Interviewer: The target is a pyridoxamine 5'-phosphate oxidase-related FMN-binding protein from Catenulispora, possibly just one domain of it: MELLDHLSDADRQRVLGRLNSNLMVWLTTVRPDGQPVSVPVWFLAREDGTLLIYSRANKAKLANIAANPKVSLGLDVTDIGRNIVRLEGVAHHDPSLPRAHEHPAFLAKYIERMGAMFDTPENFGDQFTAGLVIQLTKVYVG

The starting design is a 68-residue minibinder: NVSEEELEELISDLRIYLEEYLKDNDISDEDSELYYEAFSHLVKYYKKNGVSLEELVEGFFEFIQIMQ

Predicted structure:
Amino acid sequence: MELLDHLSDADRQRVLGRLNSNLMVWLTTVRPDGQPVSVPVWFLAREDGTLLIYSRANKAKLANIAANPKVSLGLDVTDIGRNIVRLEGVAHHDPSLPRAHEHPAFLAKYIERMGAMFDTPENFGDQFTAGLVIQLTKVYVG
Amino acid sequence: NVSEEELEELISDLRIYLEEYLKDNDISDEDSELYYEAFSHLVKYYKKNGVSLEELVEGFFEFIQIMQ
Repeated sequence: MELLDHLSDADRQRVLGRLNSNLMVWLTTVRPDGQPVSVPVWFLAREDGTLLIYSRANKAKLANIAANPKVSLGLDVTDIGRNIVRLEGVAHHDPSLPRAHEHPAFLAKYIERMGAMFDTPENFGDQFTAGLVIQLTKVYVG
Repeated sequence: NVSEEELEELISDLRIYLEEYLKDNDISDEDSELYYEAFSHLVKYYKKNGVSLEELVEGFFEFIQIMQ
């Protein structure tokens, strides 16, 4: 992920480790009335500097991104506000993406949780049909 | 390790929470069926795999969040 090339090797590996292992990220989108809204989502960080998210159809985040594609993302912090990873990016809905259960890397990250909540990865993919791609533009580490 | 009585009490409490959540957020009847189906799978998965009560609660709220 070239976005991180300016970081020390230690910081870059720490950030990549969190992006690969953490299950949820807070996605902030902006409603048409200007109100920011944050929801936690599953995500896959890709080597090309994008995040992949699969959403259920007809959700507010989709309409918000269509109207304003600028987004913010944050991983959870510790009790005292340590371990900060914040990202900025530009999001779009990409109907050309494979379904979630047919995307090998996304499936590998979430297969156990898909089974737990939806019985099969296919059931998850059939429900979470909207593929979002977020081109990351900035990173802040603390 | 979890007694069956503790697990059944937790499942009942989570179901009540889910019913209230769906009503309070005006979730359609059609969409509510998807929530209940997922809740049923979640309960079945945790019973089969013998996970802790804390893990069941965490999984429940994760499912609620990703359905948004």

Designer: All structures and binding effects here are computed, and only experiments could confirm them.

Interviewer: What happens with Y35F and G59R together? In the binder, Tyr35 on helix 2 grazes the target's Arg56, and Gly59 on helix 3 grazes its Met117.

Designer: This variant is a poorer predicted binder than the starting design and cannot be placed reliably on the target. A positive charge near the target's Arg113 may be unwelcome, but the lost tyrosine hydroxyl could also matter.

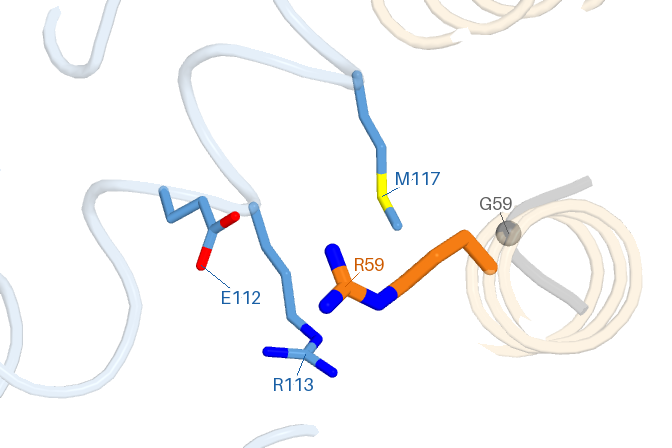
G59R is shown near the target's Glu112, Arg113 and Met117, with the old side chain gray, the new one orange and target residues blue. Only one of the repeated predictions is pictured each time, with dashes for its possible hydrogen bonds; some don't hold up in repeat predictions, and the text doesn't count them.

Interviewer: The binder's Leu34, on helix 2, rests against the target's Gln127. What does L34Y do?

Designer: Predicted affinity is about the same, so the starting design stays. The variant's position on the target is uncertain, leaving no evidence that the aromatic ring finds a useful contact.

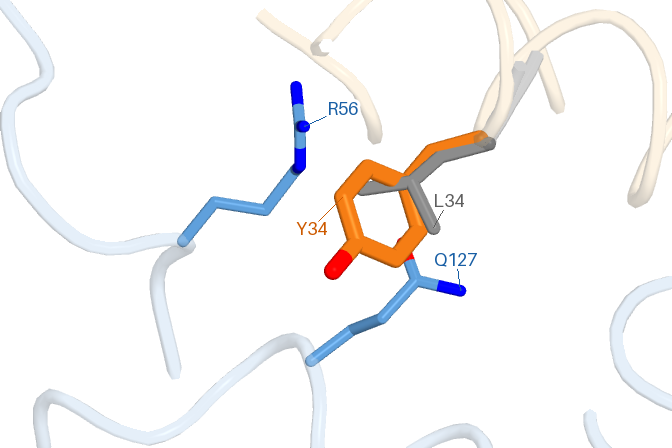
L34Y is shown with the target's Arg56 and Gln127.

Interviewer: How about S40E with E62T? Ser40, on helix 2, has no lasting target contact. Glu62, on helix 3, lies against the target's Met24, Trp42, Arg113 and Met117, hydrogen-bonding to Trp42 and forming a salt bridge with Arg113.

Designer: The pair is predicted to destabilize the complex, and no dependable arrangement emerges. Threonine is shorter than glutamate and cannot form the salt bridge, a plausible cause, though S40E may contribute.

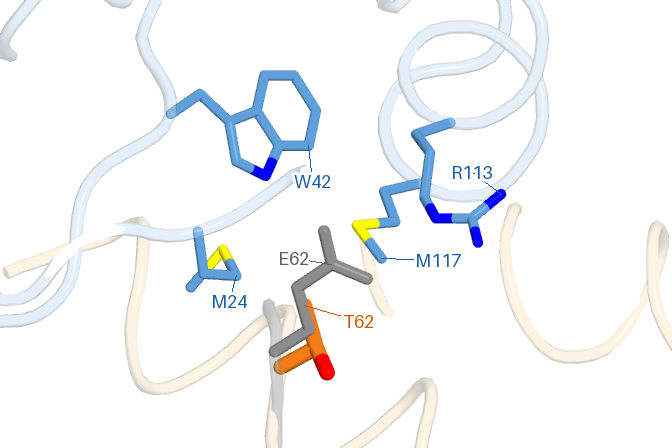
E62T is shown among the target's Met24, Trp42, Arg113 and Met117.

Interviewer: Tyr46, on binder helix 2, makes no consistent contact with the target. What comes of Y46E?

Designer: Affinity is expected to stay roughly level, and the mutation is not kept. Glu46 just reaches the target's Arg113, and the binder's His41 gains contact with Met117, while Glu62 loses its packing against Trp42 and Arg113. These shifts may cancel out.

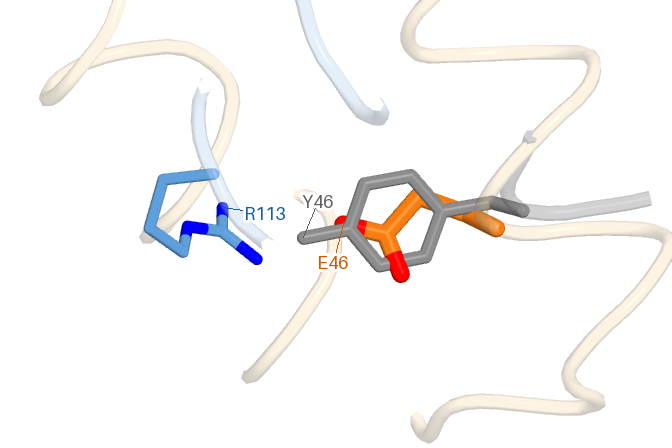
Y46E is shown with the target's Arg113.

Interviewer: And M67Q? Met67, on helix 3, nestles against the target's Arg56, Phe118 and Phe128, and its backbone hydrogen-bonds to Arg56 and Lys59.

Designer: That gives a poorer predicted binder, with no well-defined binding mode. Glutamine is about as long as methionine, but its polar amide probably suits the phenylalanine rings less than a flexible, nonpolar chain does.

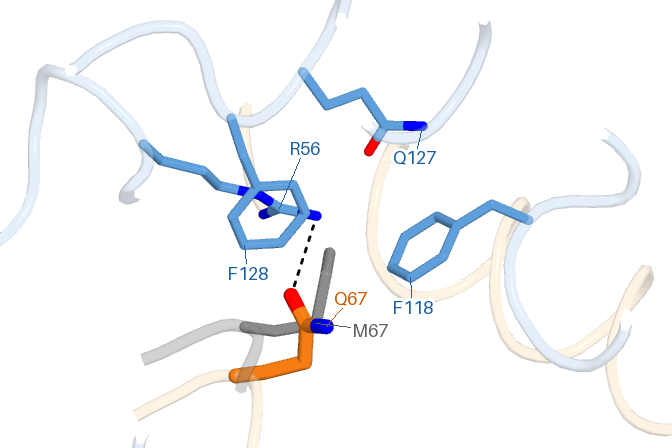
M67Q is shown with the target's Arg56, Phe118, Gln127 and Phe128.

Interviewer: Its neighbor Ile66 sits among the target's Met24, Trp42, Phe118 and Phe128. What does I66A do?

Designer: It is expected to reduce affinity, and the docking becomes uncertain. Alanine's lone methyl group would likely leave much of that hydrophobic pocket empty.

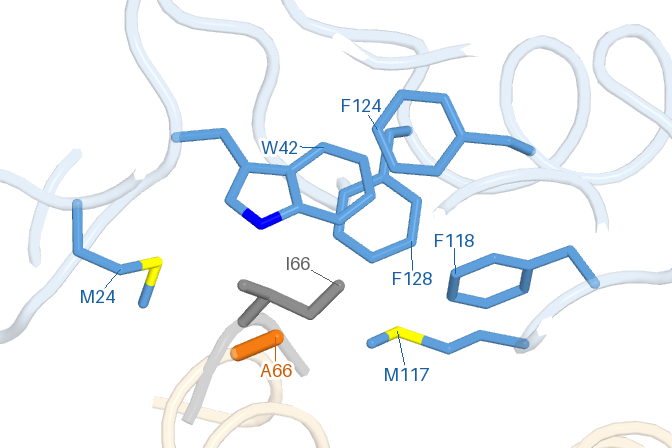
I66A, laid onto the earlier design's pose, is shown with the target's Met24, Trp42, Met117, Phe118, Phe124 and Phe128.

Interviewer: Back at the binder's Met67, beside Arg56 and the two target phenylalanines, what about M67F?

Designer: Phenylalanine is predicted to destabilize the complex, and its contacts cannot be read with confidence. Being hydrophobic is apparently not enough. A rigid ring may not fit where methionine can bend.

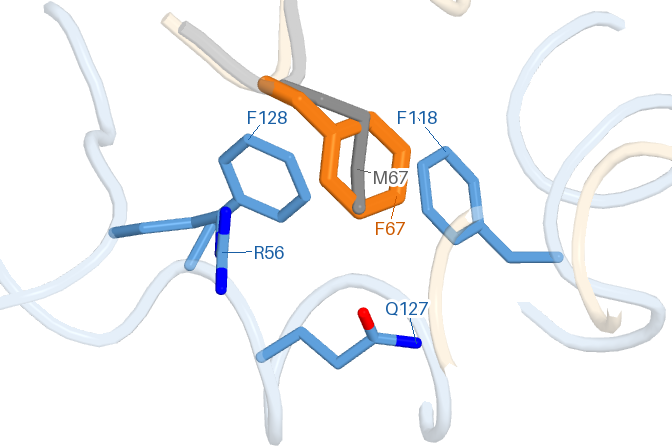
M67F is shown with the target's Arg56, Phe118, Gln127 and Phe128.

Interviewer: What if M67D replaces that same methionine, next to the target's Arg56 and Phe128?

Designer: The result is a poorer predicted binder, without a settled orientation. Aspartate could in principle pair with arginine, but it gives up nonpolar packing and puts a charge by aromatic rings. The starting design remains the best design so far.

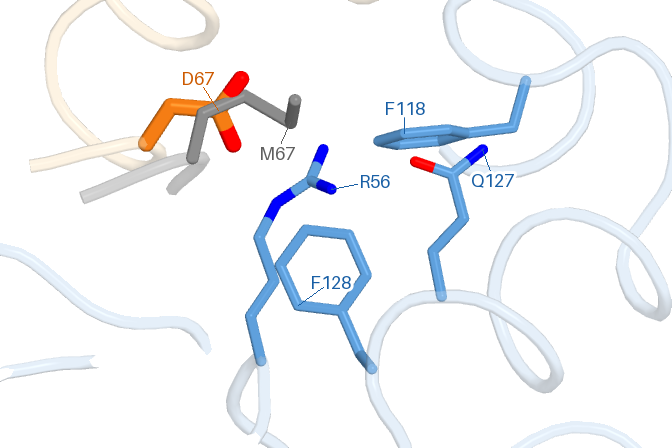
M67D is shown with the target's Arg56, Phe118, Gln127 and Phe128.

Interviewer: D31E and L42I come together on helix 2. Asp31 forms a salt bridge with the target's Arg56, and Leu42 shares a backbone-to-backbone hydrogen bond with its Ala116. How do they fare?

Designer: They are expected to enhance affinity, and this becomes the best design so far. Glu31 keeps the salt bridge and also lies along Arg56. Ile42 keeps the backbone bond and adds contact with the target's Met117. Elsewhere, the binder's Phe63 gains contact with Phe118, while Glu62 loses Met24. Extra packing around preserved polar bonds probably helps, but neither mutation can be credited alone.

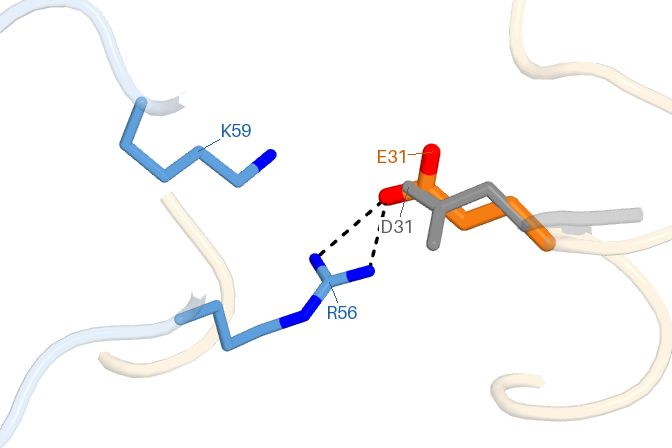
D31E is shown with the target's Arg56 and Lys59.

Interviewer: On that new design, Glu62 still bonds to the target's Trp42 and Arg113 and touches Met117. What does E62V do?

Designer: Valine is expected to reduce affinity relative to the best design so far, and no trustworthy pose appears. This mutation comes alone, so position 62 itself matters. Valine can supply neither the hydrogen bond nor the salt bridge, which likely explains the loss.

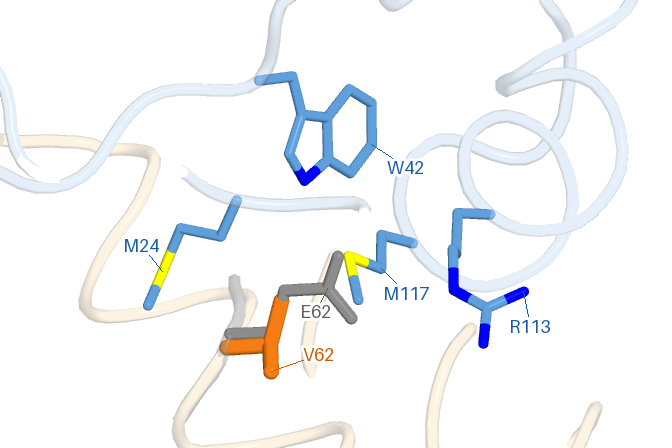
E62V is shown among the target's Met24, Trp42, Arg113 and Met117.

Interviewer: Tyr45, on helix 2, covers the target's Ala116 and in this design hydrogen-bonds to its Glu112. What about Y45L?

Designer: It is a far poorer predicted binder, and where it sits is unclear. Leucine lacks both the hydroxyl and the broad, flat ring, so it probably gives up the bond to Glu112 and some coverage of Ala116.

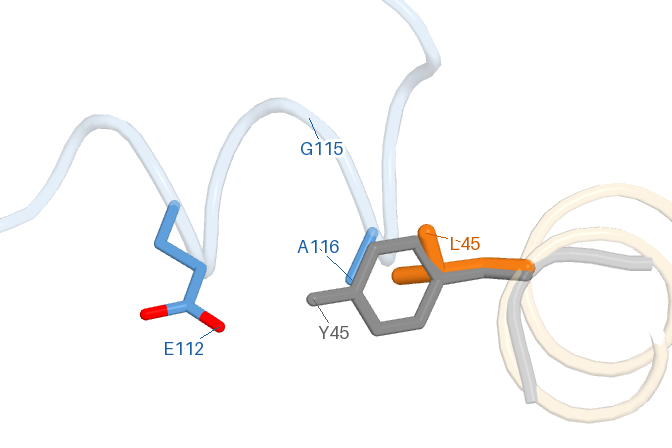
Y45L, laid onto the earlier design's pose, is shown with the target's Glu112, Gly115 and Ala116.

Interviewer: What happens with F63R and I66H on helix 3? Phe63 leans on the target's Met117 and Phe118, and Ile66 fills the space among Met24, Trp42, Phe118 and Phe128.

Designer: Together they are predicted to destabilize the complex severely, leaving no reliable placement. Burying a charged and a polar side chain against this oily surface would be costly, although their separate shares are unknown.

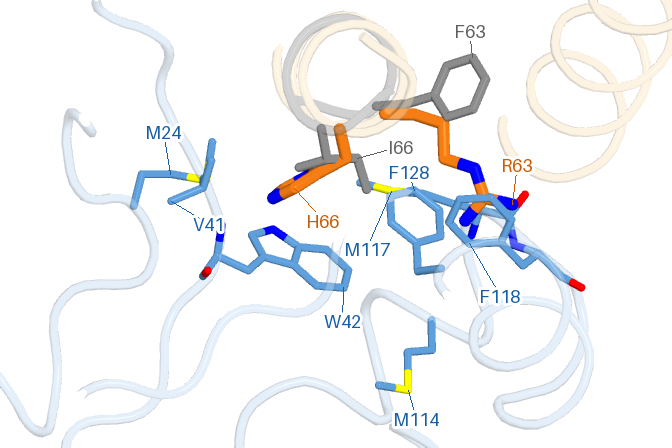
F63R and I66H, laid onto the earlier design's pose, are shown with target residues including Met24, Trp42, Met117, Phe118 and Phe128.

Interviewer: And E31Q with E62R? The binder's Glu31 pairs with the target's Arg56, and Glu62 pairs with Arg113 while hydrogen-bonding to Trp42.

Designer: A large reduction in affinity is expected, and the binding geometry is unresolved. Neither salt bridge could survive, and Arg62 would face another positive charge. That fits a need for acidic partners, without showing what E31Q does alone.

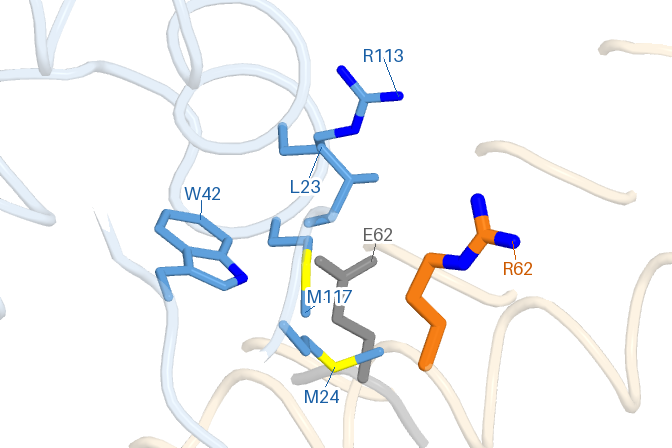
E62R is shown with the target's Leu23, Met24, Trp42, Arg113 and Met117.

Interviewer: How does M67Q behave with Glu31 and Ile42 in place? Met67 still lies by the target's Arg56, Phe118 and Phe128.

Designer: It is again a poorer predicted binder with an uncertain pose. The preference for methionine holds in both backgrounds. Glutamine has the same backbone groups to offer, so the side chain is the likely cause.

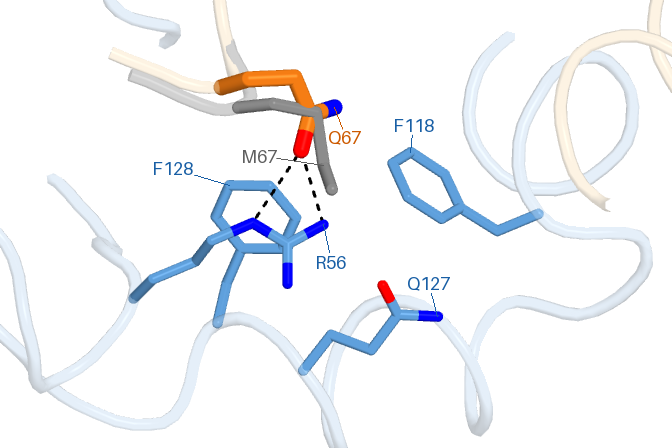
M67Q is shown with the target's Arg56, Phe118, Gln127 and Phe128.

Interviewer: Gln68, at the binder's tip just past helix 3, hydrogen-bonds through its backbone to the target's Lys61. What does Q68N do?

Designer: The predicted stability of the complex hardly changes, so Gln68 stays. Asn68 makes the same backbone bond, which presumably explains why a shorter side chain matters little.

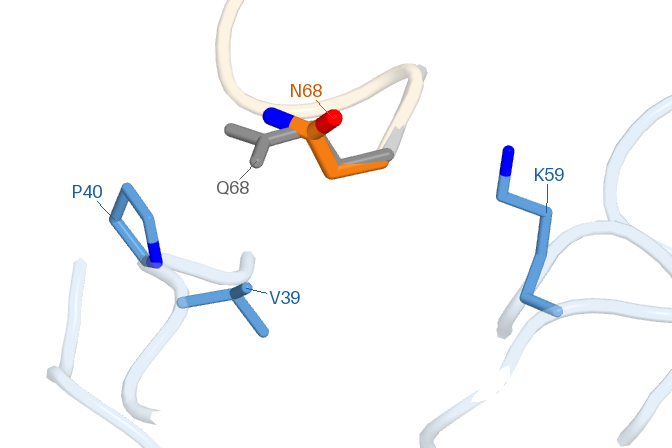
Q68N is shown with the target's Val39, Pro40 and Lys59.

Interviewer: His41, on helix 2, presses against the target's Phe118 and Asp119. What about H41N?

Designer: This variant is a better predicted binder and becomes the best design so far. Asn41 only brushes the target's Ala116, Met117, Phe118 and Asp119, so the contacts do not readily explain the gain. Perhaps a smaller polar residue lets the helix settle more comfortably.

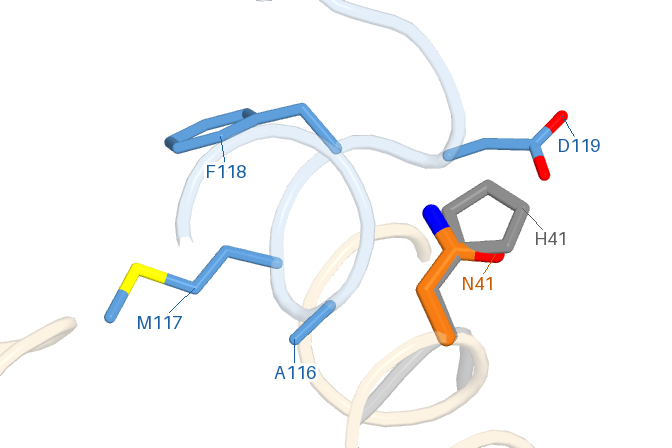
H41N is shown with the target's Ala116, Met117, Phe118 and Asp119.

Interviewer: The binder's Gln65, on helix 3, touches the target's Pro40. What comes of Q65M?

Designer: Expected affinity is essentially unchanged, and the mutation is not carried forward. Met65 keeps Pro40 and also reaches the target's Trp26, but the added contact brings no clear predicted benefit.

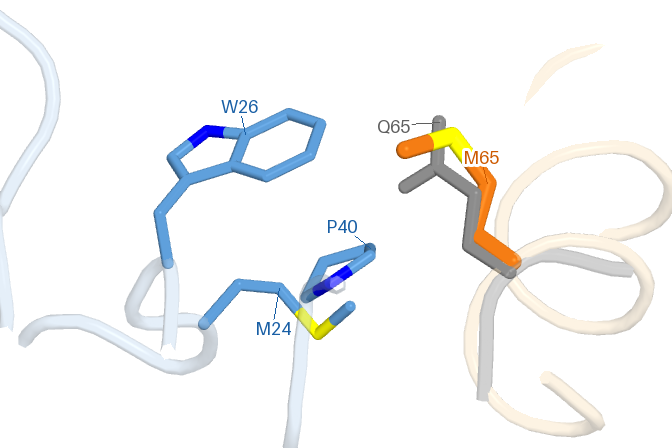
Q65M is shown with the target's Met24, Trp26 and Pro40.

Interviewer: What does I66A do in this Asn41 design, where Ile66 still meets the target's Met24, Trp42, Phe118 and Phe128?

Designer: It is predicted to destabilize the complex greatly, with no convincing docked arrangement. The changes on helix 2 apparently cannot make up for an underfilled pocket.

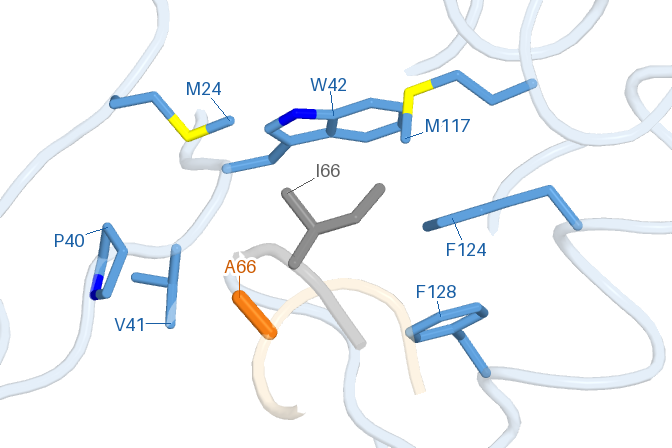
I66A is shown with target residues including Met24, Trp42, Met117, Phe124 and Phe128.

Interviewer: Gly59, on helix 3, makes only glancing contact with the target's Met117. What about G59L?

Designer: Leucine is expected to enhance affinity greatly, making this the best design so far. Leu59 sits against the target's Ala116. The binder's Asn41 now hydrogen-bonds to the backbone of Met117, and Glu62 regains contact with Met24. Leucine probably fills a gap, and it also favors a helix more than glycine does. The earlier arginine here came with Y35F, so that comparison only hints that the added bulk should be nonpolar.

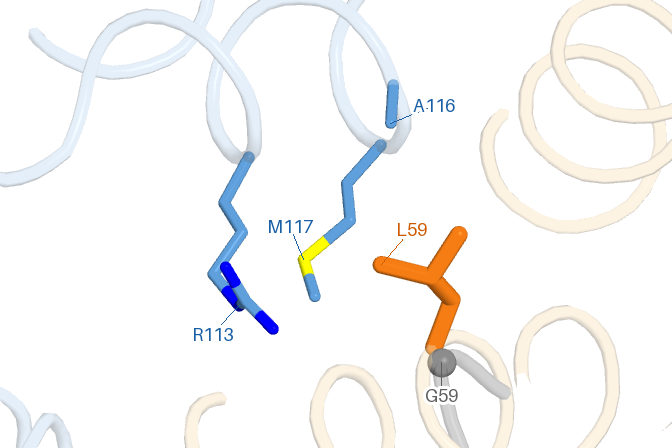
G59L is shown with the target's Arg113, Ala116 and Met117.

Interviewer: Which design is best overall?

Designer: The one carrying D31E, H41N, L42I and G59L, a far better predicted binder than the starting design, with a confidently modelled interface: NVSEEELEELISDLRIYLEEYLKDNDISDEESELYYEAFSNIVKYYKKNGVSLEELVELFFEFIQIMQ

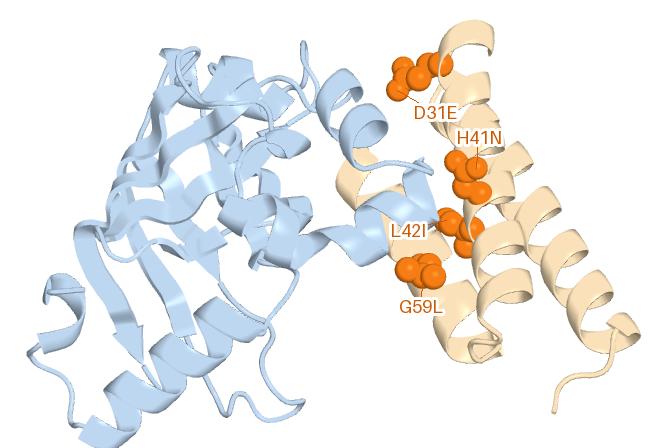
The final complex is shown with the target pale blue, the binder pale orange and the side chains that differ from the start as orange spheres.

Interviewer: What does this target want from a binder?

Designer: The predictions favor a well-filled hydrophobic center. On helix 3, that means a substantial nonpolar residue like Ile66 among the target's Met24, Trp42, Phe118 and Phe128, a flexible Met67 by Arg56 and Phe128, and Leu59 against Ala116. Phe63, with Ile42 from helix 2, covers Met117, though neither is tested alone.

Around that center, they favor matched polar partners: Glu62 for the target's Trp42 and Arg113, an acid at 31 for Arg56, Tyr45 for Glu112 and Ala116, and a small Asn41 by the backbone of Met117. Binder positions 34, 46, 65 and 68 tolerate the mutations tried, without clear gain. The predictions argue against shrinking Ile66, putting polar or charged groups in the center, replacing Met67 with a rigid ring, trading Tyr45 for leucine, or removing the negative charge at 62.